Designing a minibinder against a periplasmic heavy metal sensor

The target is a periplasmic heavy metal sensor from Acetobacteraceae.

Target sequence: MMKKMLLAAAVMTGLAGTAGHAALAHDAPPPPPPGEGCGGHGPHHGHLLSLHGITLTSAQHKKLAALMHGDHPDFRADMEQERALHKQLRTLLTTPGTVDQASLTSVEQQLDALHQKREAQRLQFEVKIHDILTPDQLAQIKDRQDKIDALHEQLHALMEPPPPPQK

Starting binder, the first baseline: QEELEEIFEELKEASEELEEILEDIEEGGDYDPSDKDMAQEMLDNVEESMANILEQMIKEKKQ

Modelled complex:
């Protein structure tokens, strides 16, 4: 019987990304990006720490399993809350006559608060992953991501149209 | 060995739950992309851990 792990291994060896830092900044007026820059491309590169190629101990695997089983948001409750707020927006915008702008503003503020809460929860989960790892493992993650970023820059340079003739 | 197999099964159960959650998010519509970002990140991490455990178990059988 084919195991999901074979498919997951193929996916995970492909394109681990760091675009999550840029996505996190999208929902708030963030400070300017740090000098390192956010080097991720595409939506598949949405998280900050990729464990790809990192050897974990049995103790680290056990801590990771515990996080996955108990220490995360209730995703279904969050999904229902988002849907309810979007339904309110649609009702307000499809009601004939003068739009109730105070209610629109109130729902927008609730959506903003929900998105901020979710991004804070995601970042705290990244901190929990960080805390499982050793300094050497964190350095390996950084080194591999730096190399991946450099290869992406080489690929993009080869695929770019030539610059226009200098005038 | 038996501890690694037990951990692998815990991670496999988590991966199946996360895949169901991701399907529910996409089928429901009216979602913000951030709704699934954390669940997808958790799934990616679970899958990497499972692959790492499998490699460790294969190495131990060769020795």
């Amino acid at each position: 019987m084919m195991k999901k792990m074979l498919l997951a291994a193929a996916v995970m060896t492909g394109l681990a990304g760091t675009a999550g830092h840029a996505a996190l900044a999208h929902d708030a007026p963030p400070p300017p990006p740090p000098g390192e820059g956010c080097g991720g491309h595409g939506p598949h590169h949405g998280h900050l720490l990729s464990l790809h190629g990192i050897t974990l101990t049995s103790a680290q695997h056990k801590k990771l399993a515990a996080l996955m089983h108990g220490d995360h948001p209730d995703f279904r409750a969050d999904m229902e809350q988002e849907r309810a707020l979007h339904k309110q927006l649609r009702t307000l915008l499809t009601t004939p006559g003068t739009v109730d702008q105070a209610s629109l503003t109130s729902v927008e503020q609730q959506l903003d608060a929900l998105h901020q809460k979710r991004e804070a929860q995601r970042l705290q989960f990244e901190v929990k992953i960080h805390d499982i790892l050793t300094p050497d493992q964190l350095a390996q993650i950084k080194d591999r991501q730096d190399k991946i970023d450099a290869l992406h820059e080489q690929l993009h340079a080869l695929m770019e149209p030539p610059p226009p003739p200098q005038k | 060995q038996e501890e690694l197999e037990e951990i692998f099964e815990e991670l496999k159960e988590a991966s199946e739950e996360l895949e169901e959650i991701l399907e529910d998010i996409e089928e429901g519509g009216d979602y913000d992309p951030s709704d699934k970002d954390m669940a997808q990140e958790m799934l990616d991490n679970v899958e990497e851990s499972m692959a790492n455990i499998l490699e460790q178990m294969i190495k131990e059988k060769k020795q």

All structures and outcomes here are computed predictions, and none has been tested by experiment.

1. Problem: What does I7->W, in the binder's first helix, do to predicted binding? Solution: Computed binding goes down sharply. I7 rests against the target's H61 and K62, whereas the tryptophan mutant has no reliable placement on the target. The large, rigid ring probably cannot fit where the compact isoleucine does. I7 stays.

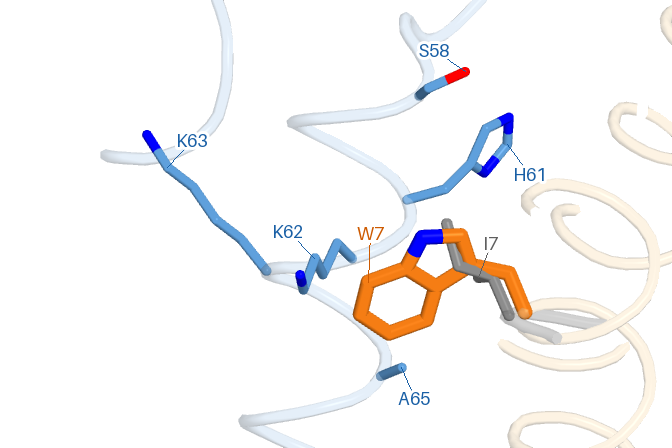
I7->W, laid onto the baseline's pose near target H61, K62 and A65, with the old side chain gray, the new one orange and target residues blue. These views use one predicted model apiece and draw its polar contacts as dashes; the text follows the consensus of the predictions, so the two can differ.

2. Problem: How does N52->Y, in the second helix, compare with the baseline? Solution: The mutant is predicted to bind more weakly. N52 hydrogen-bonds to the backbone of target L56 and to H61, which it also lies against. With tyrosine, the pose becomes uncertain. A bulky ring may be unable to reproduce the hydrogen-bonding geometry of an amide, so N52 is retained.

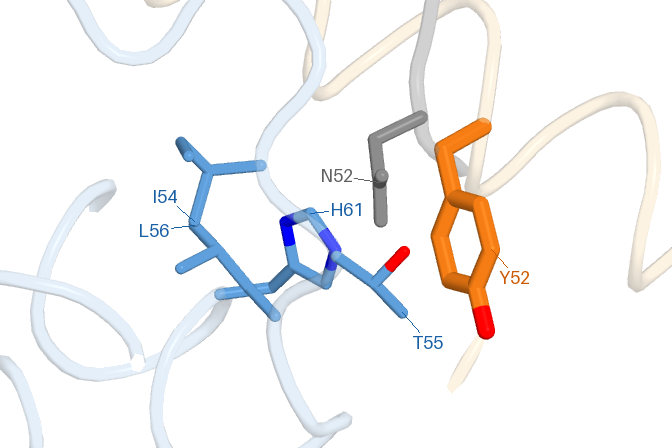
N52->Y beside target I54, T55, L56 and H61.

3. Problem: What follows from A51->I, one position earlier in that helix? Solution: The predicted effect is strongly negative. A51 has no lasting contact with the target, yet isoleucine leaves the complex without a dependable pose. The contacts do not explain this, and the substitution is dropped.

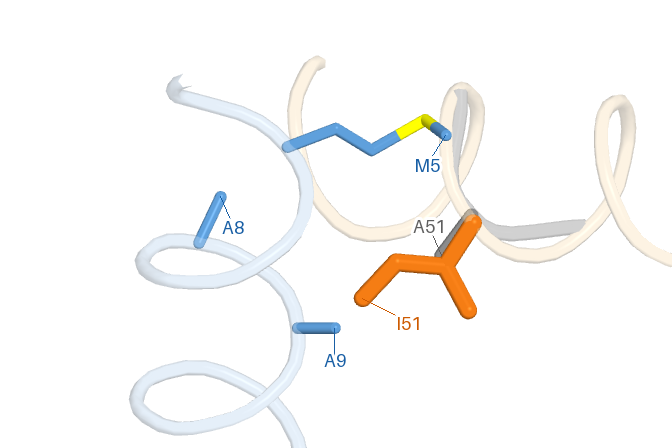
A51->I, laid onto the baseline's pose near target M5, A8 and A9.

4. Problem: Does L43->I, an exchange of isomers in the second helix, matter? Solution: Computed binding goes down. Neither side chain consistently touches the target, but the pose shifts. Binder N45 loses its packing against target L51, and binder E48 trades a hydrogen bond to target H52 for one to that residue's backbone. Branching nearer the main chain may alter how the helix sits. L43 remains.

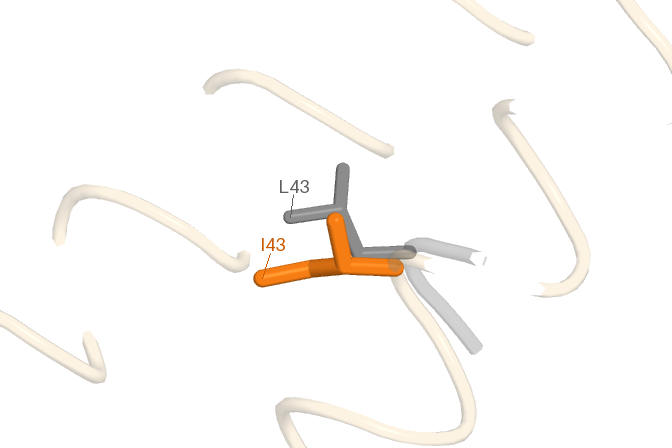
L43->I, with no target residue close enough to be drawn.

5. Problem: How does N52->V fare, with a small hydrophobic side chain at this second-helix position? Solution: Its predicted effect is negative. The mutant cannot be placed with confidence, and valine's side chain cannot form the hydrogen bonds that N52 makes to target H61 and the L56 backbone. Together with tyrosine, this suggests that the amide matters more than size alone. The baseline stands.

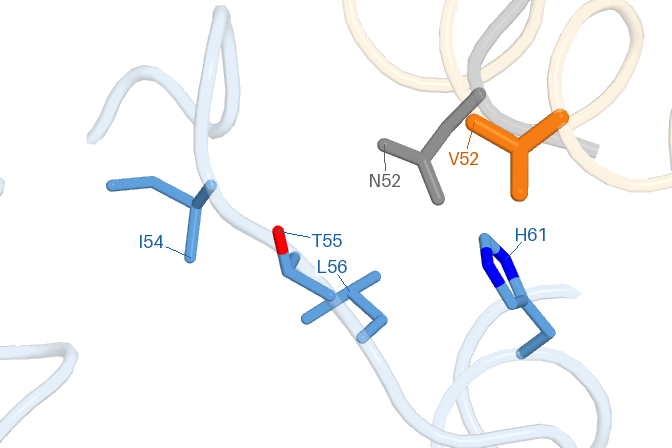
N52->V beside target I54, T55, L56 and H61.

6. Problem: What happens with F8->L in the first helix? Solution: Computed binding is about the same. Neither residue holds a contact with the target. Elsewhere, binder A14 meets target H69 while binder E10 loses its backbone hydrogen bond there. Binder N45 moves from target L51 to M68, and binder E48 gains a hydrogen bond to target S50. These exchanges appear to balance, and F8 is kept.

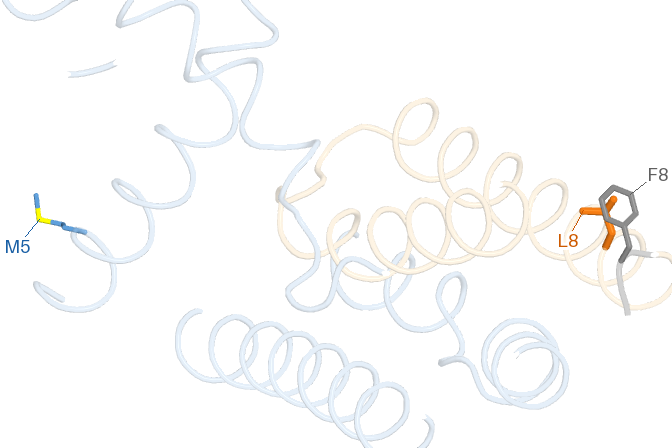
F8->L near target M5.

7. Problem: What is the effect of D44->S, which removes a negative charge from the second helix? Solution: The mutant is predicted to bind more weakly. D44 only grazes target H47, but with serine there is no trustworthy pose. So faint a contact does not readily account for the result. D44 stays.

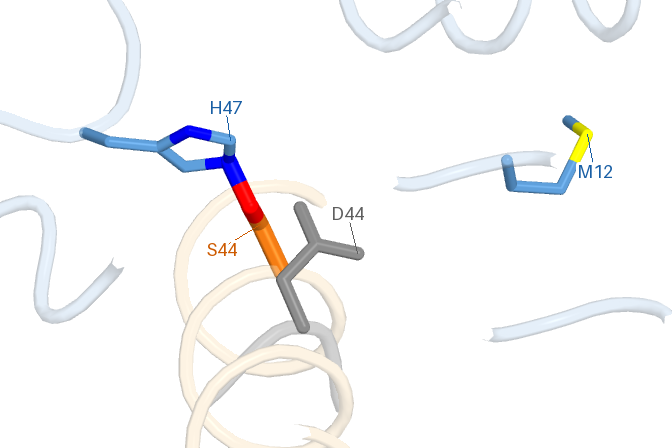
D44->S near target M12 and H47.

8. Problem: How do D44->T and V46->L perform together in the second helix? Solution: Computed binding goes down by a large margin. In the baseline, D44 brushes target H47 and V46 sits against target M68, while the mutant has no well-defined placement. Losing the aspartate may hurt, as it does with serine, and leucine may crowd M68, but the effects cannot be separated. Both are discarded.

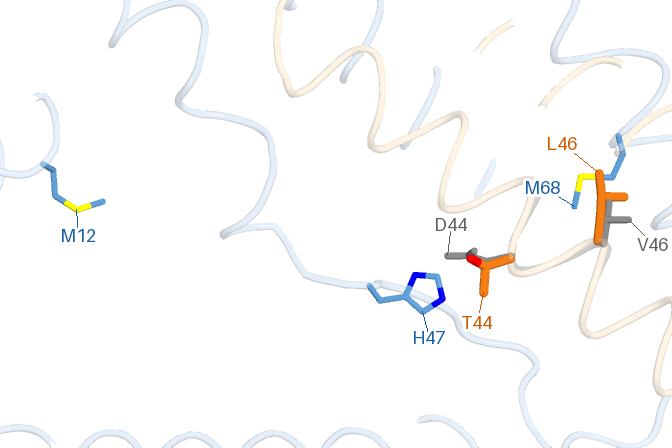
D44->T and V46->L near target M12, H47 and M68.

9. Problem: What comes of M50->F, an aromatic substitution in the second helix? Solution: This mutant is predicted to bind far more weakly. M50 makes no persistent target contact, and with phenylalanine the pose is unreliable. A rigid ring might disturb the binder's own packing, but the interface contacts offer no explanation. M50 is retained.

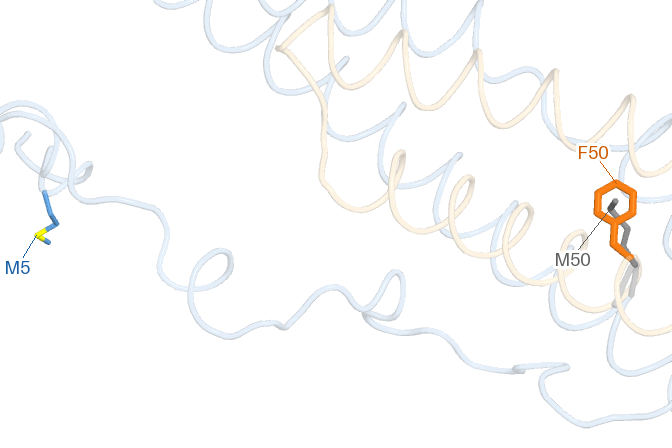
M50->F near target M5.

10. Problem: How does shortening a first-helix side chain through I21->V affect the design? Solution: The predicted effect is neutral. I21 lies against target F75 and R76, and valine keeps F75 while losing R76. The hydrophobic contact with F75 may therefore be the more useful part. With nothing gained, I21 stays.

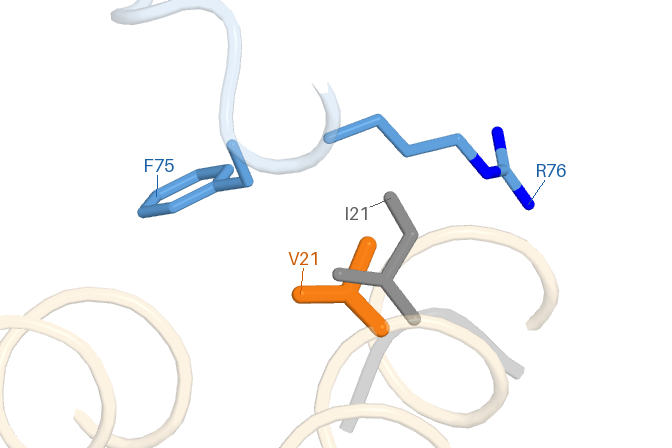
I21->V beside target F75 and R76.

11. Problem: What does S34->D, a new negative charge at the start of the second helix, do? Solution: Computed binding goes up. S34 scarcely reaches target H115, whereas D34 settles against target R122 and forms a salt bridge with it. Pairing a carboxylate with this arginine plausibly outweighs the packing that binder M38 loses against target P73. The mutant becomes the baseline.

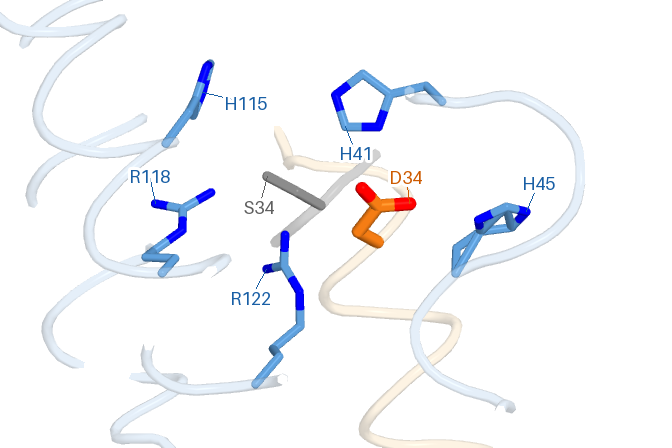
S34->D among target H41, H45, H115, R118 and R122.

12. Problem: How do the second-helix substitutions E41->M and I53->E compare with this baseline? Solution: The predicted effect is negative and large. Binder E41 lies against target G46 and H47 and hydrogen-bonds to the backbone of H47 and L49, though it is close to the like-charged target E126. Binder I53 rests on target H61. The mutant yields no credible pose. Methionine's inability to keep those hydrogen bonds could be responsible, as could a charge replacing the hydrophobic I53. Neither is adopted.

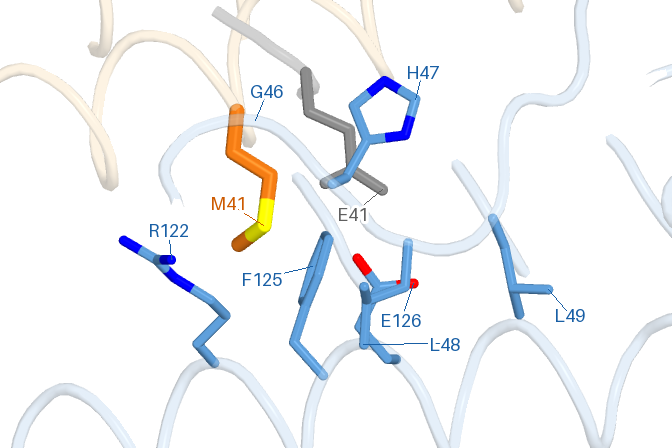
E41->M among target G46, H47, L49 and E126.

13. Problem: What results from E41->H combined with N45->I, one helical turn apart? Solution: The mutant is predicted to bind more tightly. Binder H41 gives up the glutamate's backbone partners, but lies against target L48 and E126 and hydrogen-bonds to E126, replacing a likely repulsion. Binder N45 touches target L51 and hydrogen-bonds to the L49 and L51 backbone, while I45 instead nestles against the hydrophobic L64 and M68. Binder D37 also gains a hydrogen bond to target H45, and binder E20 loses a salt bridge to target R76. Both substitutions seem suited to their surroundings, but neither can be credited alone. Both join the baseline.

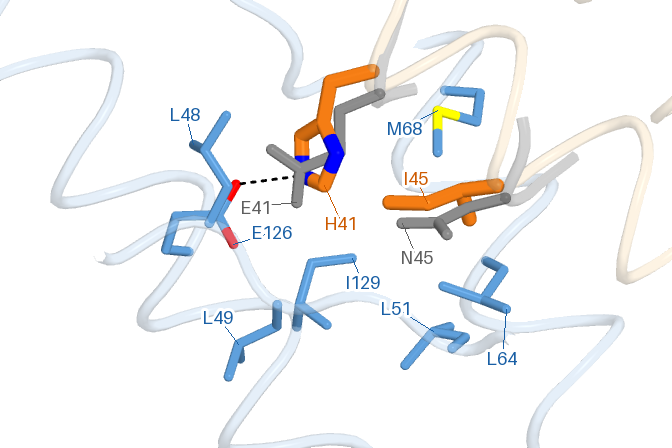
E41->H and N45->I among target L48, L51, L64, M68 and E126.

14. Problem: Does lengthening an acidic side chain in the first helix, D24->E, make a difference? Solution: Computed binding is essentially unchanged. Both residues form a salt bridge with target R76. Glutamate adds packing against R76 and a backbone hydrogen bond with target R83 as the pose shifts. The shared charge appears to matter more than length, and D24 is kept.

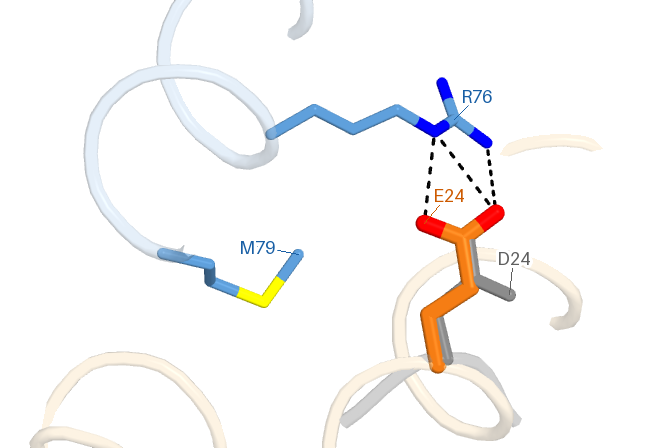
D24->E near target R76 and M79.

15. Problem: How does A39->K, a long basic side chain in the second helix, fare? Solution: The mutant is predicted to bind about as tightly as the baseline. A39 has no consistent target contact in this baseline, while lysine leans on target F75. Binder E17 gains a hydrogen bond to target H72, and binder I21 and I25 gain packing against H72 and F75, respectively. Why these additions bring no benefit is unclear. A39 stays.

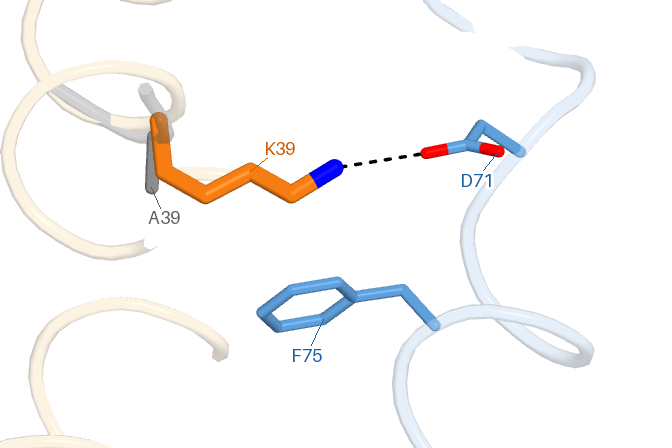
A39->K near target D71 and F75.

16. Problem: What does N52->Q, a longer amide in the second helix, do? Solution: The predicted effect is positive. In this baseline, N52 touches and hydrogen-bonds to target H61. Glutamine keeps the packing but hydrogen-bonds to the backbone of target I54 and L56 instead. The pose shifts, bringing binder E3 into a salt bridge with target K62 and binder H41 against target L49. Unlike tyrosine or valine, glutamine preserves the amide, and its extra reach probably suits this loop. Q52 enters the baseline.

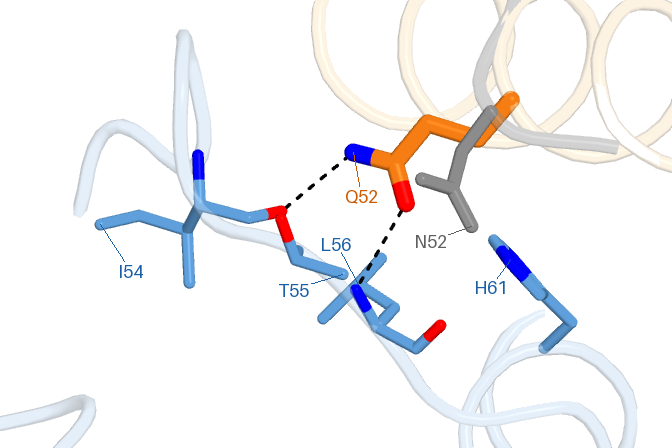
N52->Q beside target I54, T55, L56 and H61.

17. Problem: What is the effect of Y31->Q, in the loop joining the binder's helices? Solution: Computed binding holds roughly level. Y31 makes only glancing contact with target E82. In a shifted pose, glutamine hydrogen-bonds to the backbone of target M79 and lies against M79 and R83. The contacts do not show why this brings no gain, and Y31 remains.

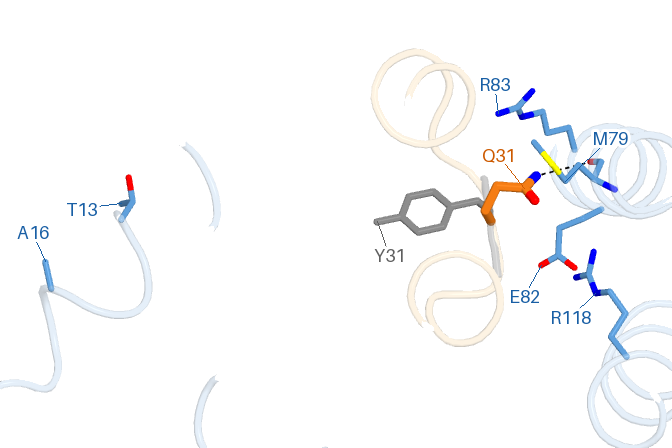
Y31->Q near target M79, E82, R83 and R118.

The best design carries S34->D, E41->H, N45->I and N52->Q. It is predicted to bind far more tightly than the starting binder, with a confidently modelled interface.

Final sequence: QEELEEIFEELKEASEELEEILEDIEEGGDYDPDDKDMAQHMLDIVEESMAQILEQMIKEKKQ

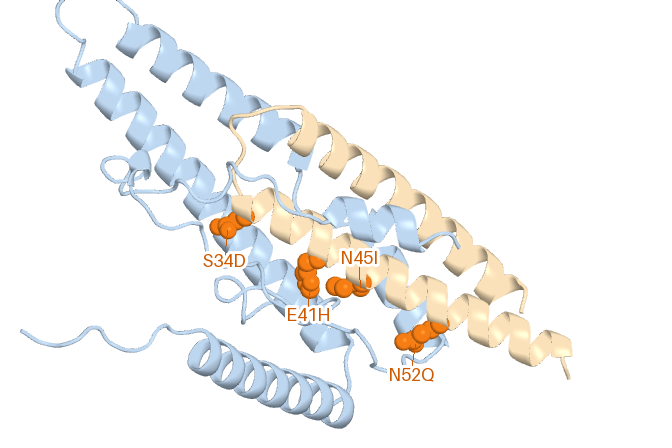
The whole final complex, with the target pale blue, the binder pale orange and the side chains that differ from the start shown as orange spheres.

What does this target want from a binder? The predictions favor a hydrophobic face along the second helix. Binder M38 and M42 cover target F75 and F125, I45 meets L51, L64, M68 and I129, V46 meets M68, and I53 meets H61. From the first helix, I7 rests on target H61 and K62, L11 on A65, I21 on F75 and I25 on M79. Several of these positions are untested, so their importance is inferred from contacts.

Around that face, the predictions favor acidic residues opposite the target's basic ones: binder D34 with R122, D35 with R118 and R122, D24 with R76, D30 with R90 and E3 with K62. Position 52 does best with an amide that reaches the backbone of target I54 and L56. Histidine at binder position 41, facing target E126, is favored in combination with I45.

The predictions argue against tryptophan at binder position 7, tyrosine or valine at 52, and the pairs D44->T with V46->L and E41->M with I53->E. They also favor leaving L43, D44, M50 and A51 alone, since the substitutions tried there lower computed binding even though these residues touch the target little or not at all.